# A nanobody against an acyl dehydratase, one substitution at a time

The starting design was a 120-residue nanobody (VHH) modelled against a surface of an acyl dehydratase made mostly of β-strands.

Starting nanobody: QVQLVESGGGMVQPGGSLRLSCAASGFTFSFFLMSWVRRAPGKGPEWVSSIYPDGDFTLYADSVKGRFTISRDNAKNTLYLQMNSLKPEDTALYYCAKGGLGKISRVKDWGQGTQVTVSS

Target sequence: MSDPLHVHFEDLEIGQVLQLGACAVDEAAIEVFVTHFAPGWDLAYGAPDALVYALWSRLQSDKSAGWAQSKLLAVDGLRYMRNPPAGELLRGRMTVMGKDPVGDEKGIVIAQHDLLDEGGRLVFSCLTRGLFVRR

Folding the sequences together gives this model.
Amino acid sequence: MSDPLHVHFEDLEIGQVLQLGACAVDEAAIEVFVTHFAPGWDLAYGAPDALVYALWSRLQSDKSAGWAQSKLLAVDGLRYMRNPPAGELLRGRMTVMGKDPVGDEKGIVIAQHDLLDEGGRLVFSCLTRGLFVRR
Amino acid sequence: QVQLVESGGGMVQPGGSLRLSCAASGFTFSFFLMSWVRRAPGKGPEWVSSIYPDGDFTLYADSVKGRFTISRDNAKNTLYLQMNSLKPEDTALYYCAKGGLGKISRVKDWGQGTQVTVSS
Repeated sequence: MSDPLHVHFEDLEIGQVLQLGACAVDEAAIEVFVTHFAPGWDLAYGAPDALVYALWSRLQSDKSAGWAQSKLLAVDGLRYMRNPPAGELLRGRMTVMGKDPVGDEKGIVIAQHDLLDEGGRLVFSCLTRGLFVRR
Repeated sequence: QVQLVESGGGMVQPGGSLRLSCAASGFTFSFFLMSWVRRAPGKGPEWVSSIYPDGDFTLYADSVKGRFTISRDNAKNTLYLQMNSLKPEDTALYYCAKGGLGKISRVKDWGQGTQVTVSS
């Protein structure tokens, strides 16, 4: 490794919308998750809320790989709209909501994240605060 | 340089209609969520509506749902607000904003505004 870090504090603009990519709700992932973390959850009810969060977290992590983000400080305002069934395709969307410089070297980017179904209906949302390096 | 120029305001009677436009330049319009925000006399700014880049997802304040329709034309770099069934409470200076979903106090790119006055 390593690739140069990219996407610094200055590269994100309030109102900017970024696509996080897509994932499918995997039946095997539901089974593993339920076995370890939610015994008694009926697999027919779809992905438990915490698994939906994990699906989003994977998309966010993959998208931000190599970004000049030194720390994800907080995830707030978690909303679970429904439990998607196995096989459903979800897509992630990030919207830059705010930016707060912190001294000369860092800044906090505030962003809303959504997981949407194929019809564009909301499945999950949250708000992140990420600590970014400034150029 | 970002420029946002609102137009289409005017005086109307209650129940009337207006269509506001916002001409955008100096940025890649199709990458950004866009919003309408209004400021009534003696009040702070109030979020009205937002639209995502593809035009497929729109949001409205409860006070305007069913009466106002936000739209955008990415080929013309233009944002619109169709306002129907106007009430005196809709009297305000209306601004076009780059961003503006959530915390409108953090928006740094605003137009000059266009005045809408609803009175009998």

All structures and outcomes here were computed, by predicting each complex and assessing its interface, and none was measured. Residues are numbered sequentially along each chain, not by an antibody scheme.

In the binder's CDR1 loop, Phe31 and Leu33 formed backbone-to-backbone hydrogen bonds with target Val17 and Gly15, respectively, while Phe32 lay against target Glu13, Gly15 and Gln16. In CDR2, Tyr52 rested on target Val17 and Arg93, with Pro53 also touching the valine and Phe57 the arginine. In CDR3, Leu101 leaned on target Met97, Lys98 formed a salt bridge with target Glu13, and Arg106 formed another with target Asp100.

Each mutant was made from, and compared with, the baseline, meaning the best design up to that point.

## 1. Leu101→Glu

Leu101→Glu in CDR3 was expected to weaken the complex greatly. The leucine had rested against target Met97, whereas the mutant could not be placed reliably on the target. A carboxylate is costly to remove from water, so it was probably a poor partner for the nonpolar methionine.

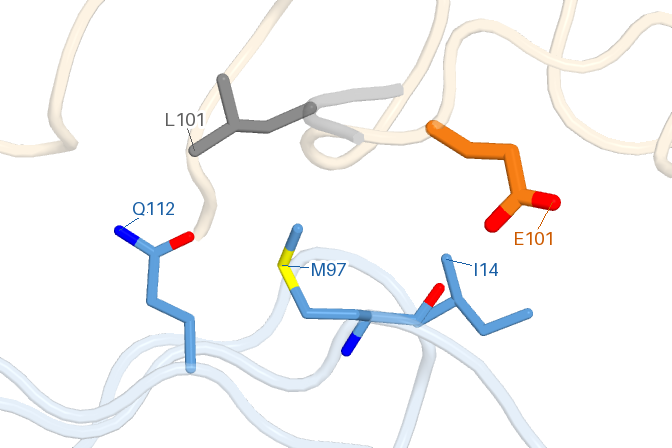
Leu101→Glu overlaid on the baseline pose, with the old side chain gray, the new one orange, and target Ile14, Met97 and Gln112 blue. Throughout, dashed lines are the polar contacts of just the one model drawn; the text goes by what most predictions agree on, which may be fewer bonds.

## 2. Leu101→Lys

One would have expected the Leu101→Lys mutant to bind far more weakly than the baseline. No dependable binding mode emerged to replace the leucine's contact with target Met97. Since both charges fared badly, the loss of nonpolar packing seemed a likelier cause than the sign of the charge.

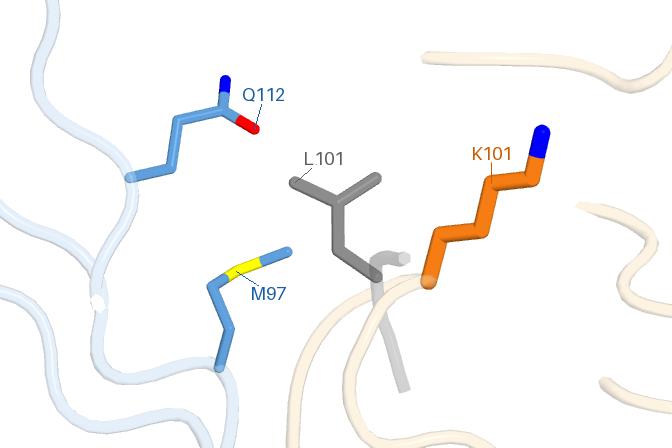
Leu101→Lys overlaid on the baseline pose beside target Met97 and Gln112.

## 3. Gly99→Phe

Given Gly99→Phe in CDR3, the mutant was expected to fall far short of the baseline in binding. The binder's glycine had only grazed target Gly15, and with phenylalanine the docking became uncertain. There may have been no room for a ring, or the loop may have needed glycine's backbone freedom.

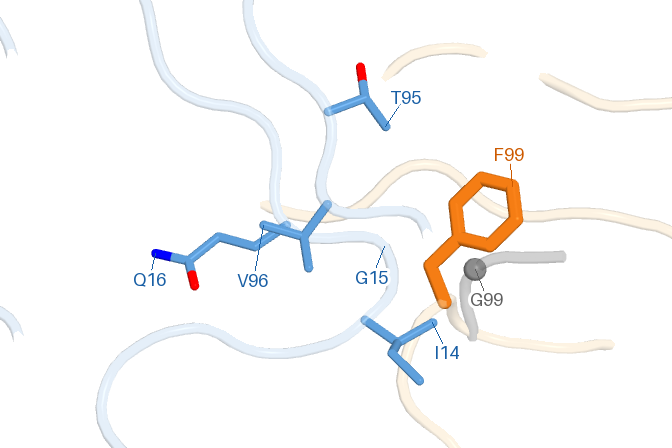
Gly99→Phe overlaid on the baseline pose near target Ile14, Gly15, Gln16, Thr95 and Val96.

## 4. Tyr52→Phe

After Tyr52→Phe in CDR2, the binder showed a large loss in predicted affinity. The tyrosine had lain against target Val17 and Arg93, but the mutant found no convincing placement. Only the hydroxyl was removed, which suggested a polar role for it, although the baseline contacts revealed no hydrogen-bond partner.

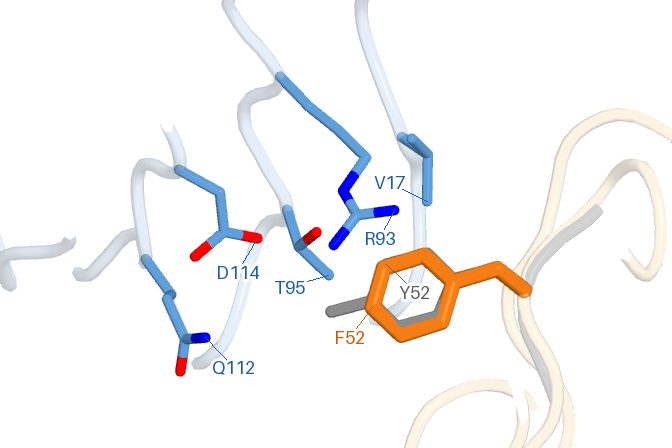
Tyr52→Phe overlaid on the baseline pose among target Val17, Arg93, Thr95, Gln112 and Asp114.

## 5. Phe57→Glu

Computed affinity following Phe57→Glu in CDR2 turned out essentially unchanged. The ring had packed against target Arg93, and the glutamate formed a salt bridge with the same residue. Arginine can partner either an aromatic face or a carboxylate, and here the two seemed to be worth about the same. The baseline kept Phe57.

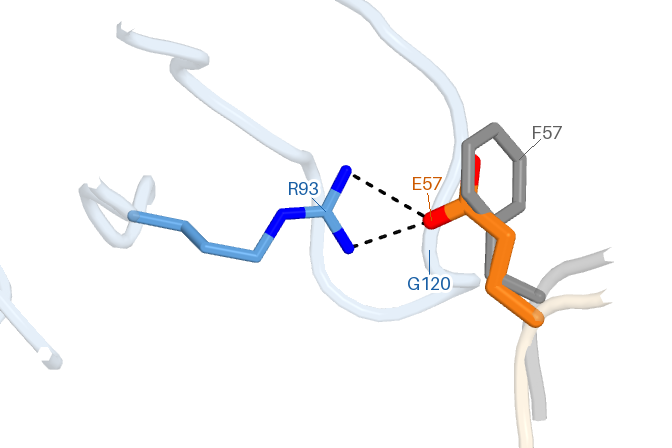
Phe57→Glu beside target Arg93 and Gly120.

## 6. Leu101→Gly

Leu101→Gly was expected to destabilize the complex severely. It deleted the side chain that had met target Met97, and the binder's position became unreliable. No charge was introduced this time, so lost packing, perhaps combined with a floppier CDR3, appeared to be enough to do the damage.

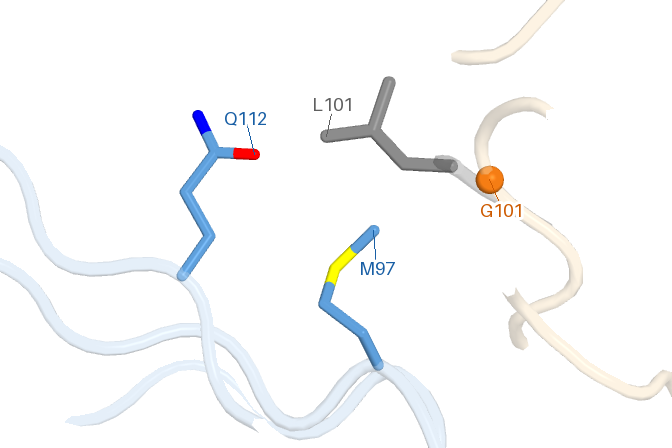
Leu101→Gly beside target Met97 and Gln112.

## 7. Phe32→Gln

One would have expected much looser binding from the CDR1 mutant Phe32→Gln than from the baseline. The ring had covered target Glu13, Gly15 and Gln16, where a loop runs into a strand, and the mutant gave no trustworthy complex. A flexible amide probably could not replace that broad, flat surface.

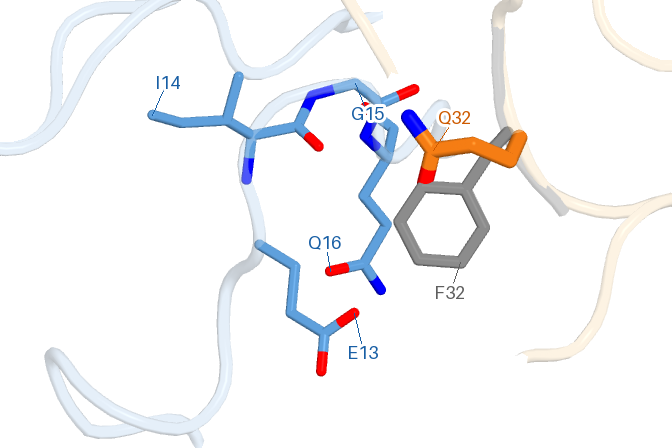
Phe32→Gln overlaid on the baseline pose along target Glu13 through Gln16.

## 8. Leu101→Phe

With Leu101→Phe, the mutant was expected to trail the baseline in binding by a wide margin. The side chain remained hydrophobic, yet the pose that had brought leucine against target Met97 gave way to an uncertain one. Shape evidently mattered too, and the larger, rigid ring may not have fitted.

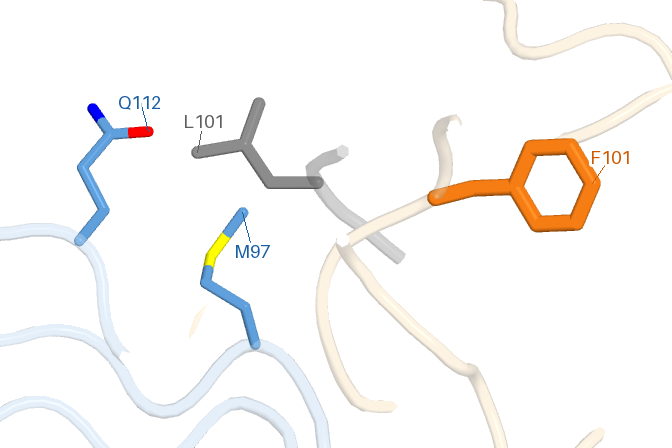
Leu101→Phe overlaid on the baseline pose next to target Met97 and Gln112.

## 9. Tyr52→Lys

After Tyr52→Lys, modelled affinity dropped steeply from the baseline. Where tyrosine had spanned target Val17 and Arg93, no dependable contacts could be assigned to lysine. Repulsion from the arginine may have contributed, but neutral phenylalanine had also fared badly, pointing to a need for ring and hydroxyl together.

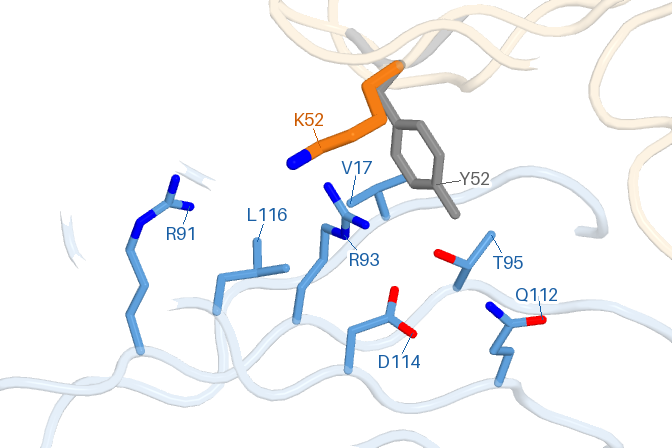
Tyr52→Lys overlaid on the baseline pose, with target residues including Val17, Arg93 and Thr95.

## 10. Phe32→Thr

Predicted affinity following Phe32→Thr turned out far lower. Without the ring over target Glu13, Gly15 and Gln16, the nanobody had no well-defined seat. Threonine is short and branches next to the backbone, so it probably could not reach across this stretch.

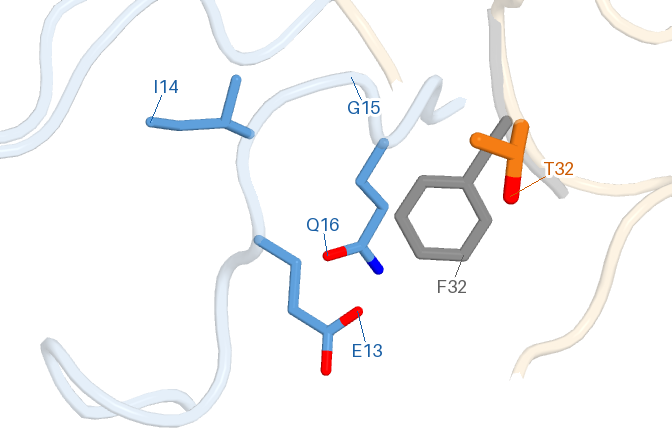
Phe32→Thr overlaid on the baseline pose beside target Glu13 through Gln16.

## 11. Leu101→Ile

Leu101→Ile was expected to leave the complex much weaker. Isoleucine matches the size and hydrophobicity of the leucine that had touched target Met97, but the mutant could not be positioned with confidence. Its branch sits one carbon nearer the backbone, which implied that the site depended on leucine's particular shape.

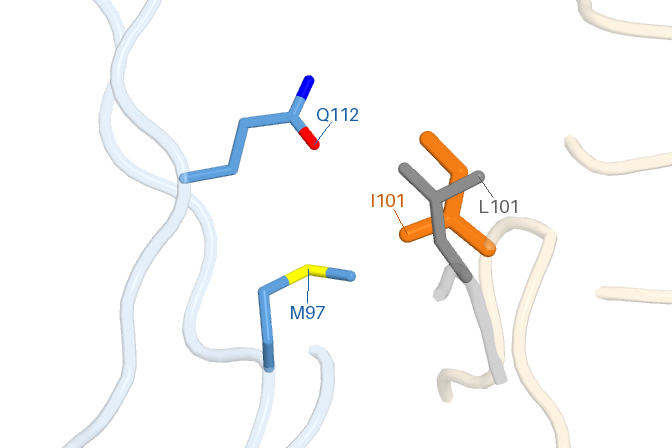
Leu101→Ile next to target Met97 and Gln112.

## 12. Phe32→His

One would have expected the Phe32→His mutant to hold the target far less tightly than the baseline. Histidine kept a flat ring at the position facing target Glu13, Gly15 and Gln16, yet yielded no credible docking. Together with glutamine and threonine, it suggested that this position needed a large, nonpolar ring.

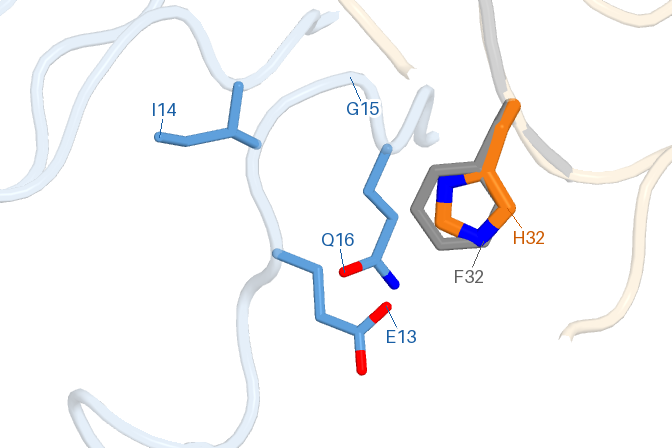
Phe32→His overlaid on the baseline pose near target Glu13 through Gln16.

## 13. Arg106→Tyr

Given Arg106→Tyr in CDR3, the mutant was expected to far surpass the baseline in binding. The arginine had formed a salt bridge with target Asp100. Tyrosine hydrogen-bonded to that aspartate instead, and packed against it and against target Gly98 and Ile110. Elsewhere, binder Tyr52 gained contact with target Thr95.

A glycine leaves a strand's backbone exposed, plausibly giving the ring a flat place to lie while a polar link to the aspartate was preserved. This mutant became the baseline.

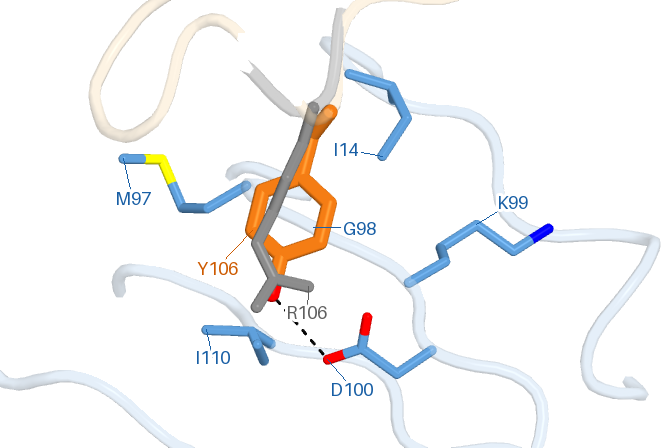
Arg106→Tyr with target residues including Gly98, Lys99, Asp100 and Ile110.

## 14. Phe31→Asn

After Phe31→Asn in CDR1, the binder showed a gain in predicted affinity over the new baseline. Both residues made the same backbone hydrogen bond with target Val17, so the contacts did not explain the gain. A small polar side chain may simply have suited a position where the ring made no steady packing contact with the target. Asn31 was carried forward with Tyr106.

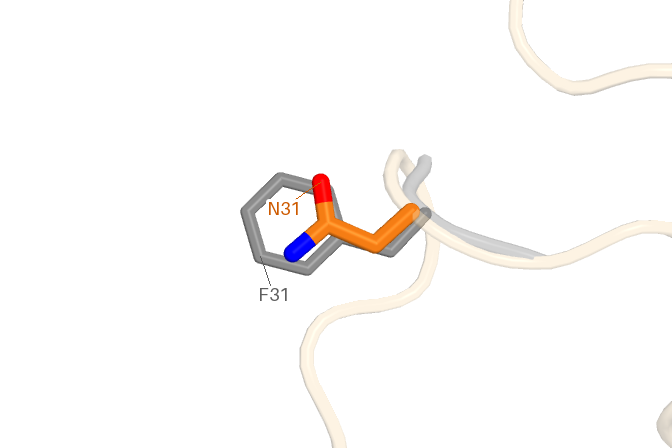
Phe31→Asn, with no target residue near enough to be drawn.

## 15. Tyr106→Thr

Computed affinity following Tyr106→Thr turned out much lower. The tyrosine had covered target Gly98, Asp100 and Ile110, whereas the mutant's placement was unresolved. Threonine also carries a hydroxyl, but was probably too short to reproduce either that packing or the hydrogen bond to the aspartate. Tyr106 stayed.

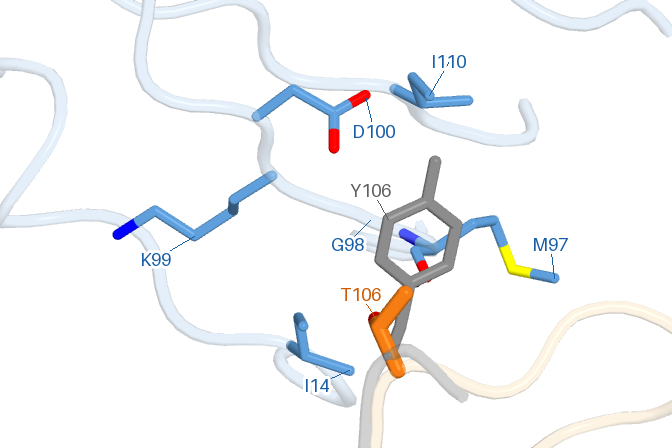
Tyr106→Thr with target residues including Gly98, Asp100 and Ile110.

## 16. Lys103→Asp

Lys103→Asp in CDR3 was expected to strengthen the complex. The lysine had made no persistent contact with the target, and the aspartate only brushed target Met97. Nearby, however, binder Leu101 gained packing against target Thr95 and Gln112. The benefit may therefore have been indirect, with the shorter, oppositely charged residue letting the loop settle more closely. The substitution was kept.

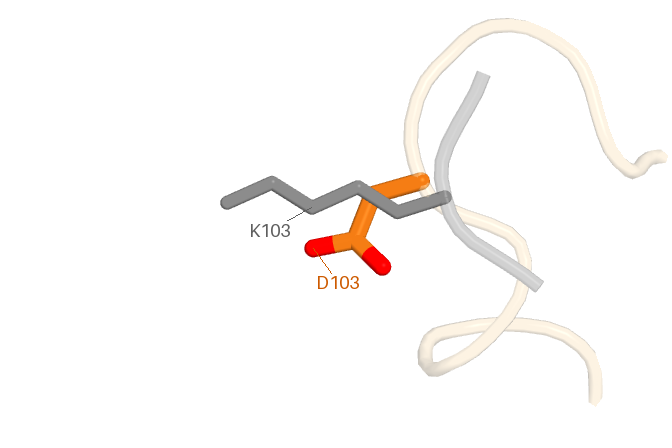
Lys103→Asp, with no target residue close enough to appear.

## The final design and what the target wants

The best design combined Arg106→Tyr, Phe31→Asn and Lys103→Asp. It was predicted to bind far better than the start, and its interface was modelled with confidence.

Final nanobody: QVQLVESGGGMVQPGGSLRLSCAASGFTFSNFLMSWVRRAPGKGPEWVSSIYPDGDFTLYADSVKGRFTISRDNAKNTLYLQMNSLKPEDTALYYCAKGGLGDISYVKDWGQGTQVTVSS

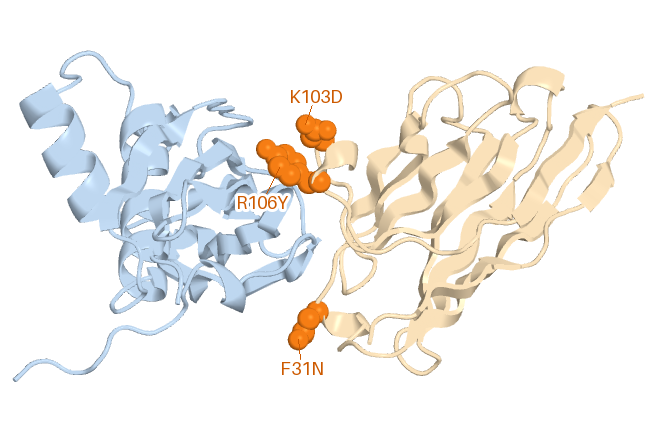
The final complex, with the target pale blue, the binder pale orange, and the substituted side chains Asn31, Asp103 and Tyr106 as orange spheres.

The predictions favored a binder that paired its backbone at positions 31 and 33 with target Val17 and Gly15, and laid closely fitting side chains across the neighboring surface. These were a nonpolar ring at 32 over target Glu13 through Gln16, a tyrosine at 52 against target Arg93 and Thr95, and a leucine at 101 against target Thr95, Met97 and Gln112. At 106 they favored a tyrosine that both covered target Gly98, Lys99 and Ile110 and hydrogen-bonded to target Asp100. Binder Pro53 on target Val17 and the salt bridge from binder Lys98 to target Glu13 persisted, though neither was varied.

Around this core, the predictions preferred asparagine to phenylalanine at binder position 31 and aspartate to lysine at 103, and accepted either phenylalanine or glutamate at 57. They argued against bulk at binder Gly99, smaller polar residues at 32, a short side chain at 106, and even conservative replacements for Tyr52 or Leu101.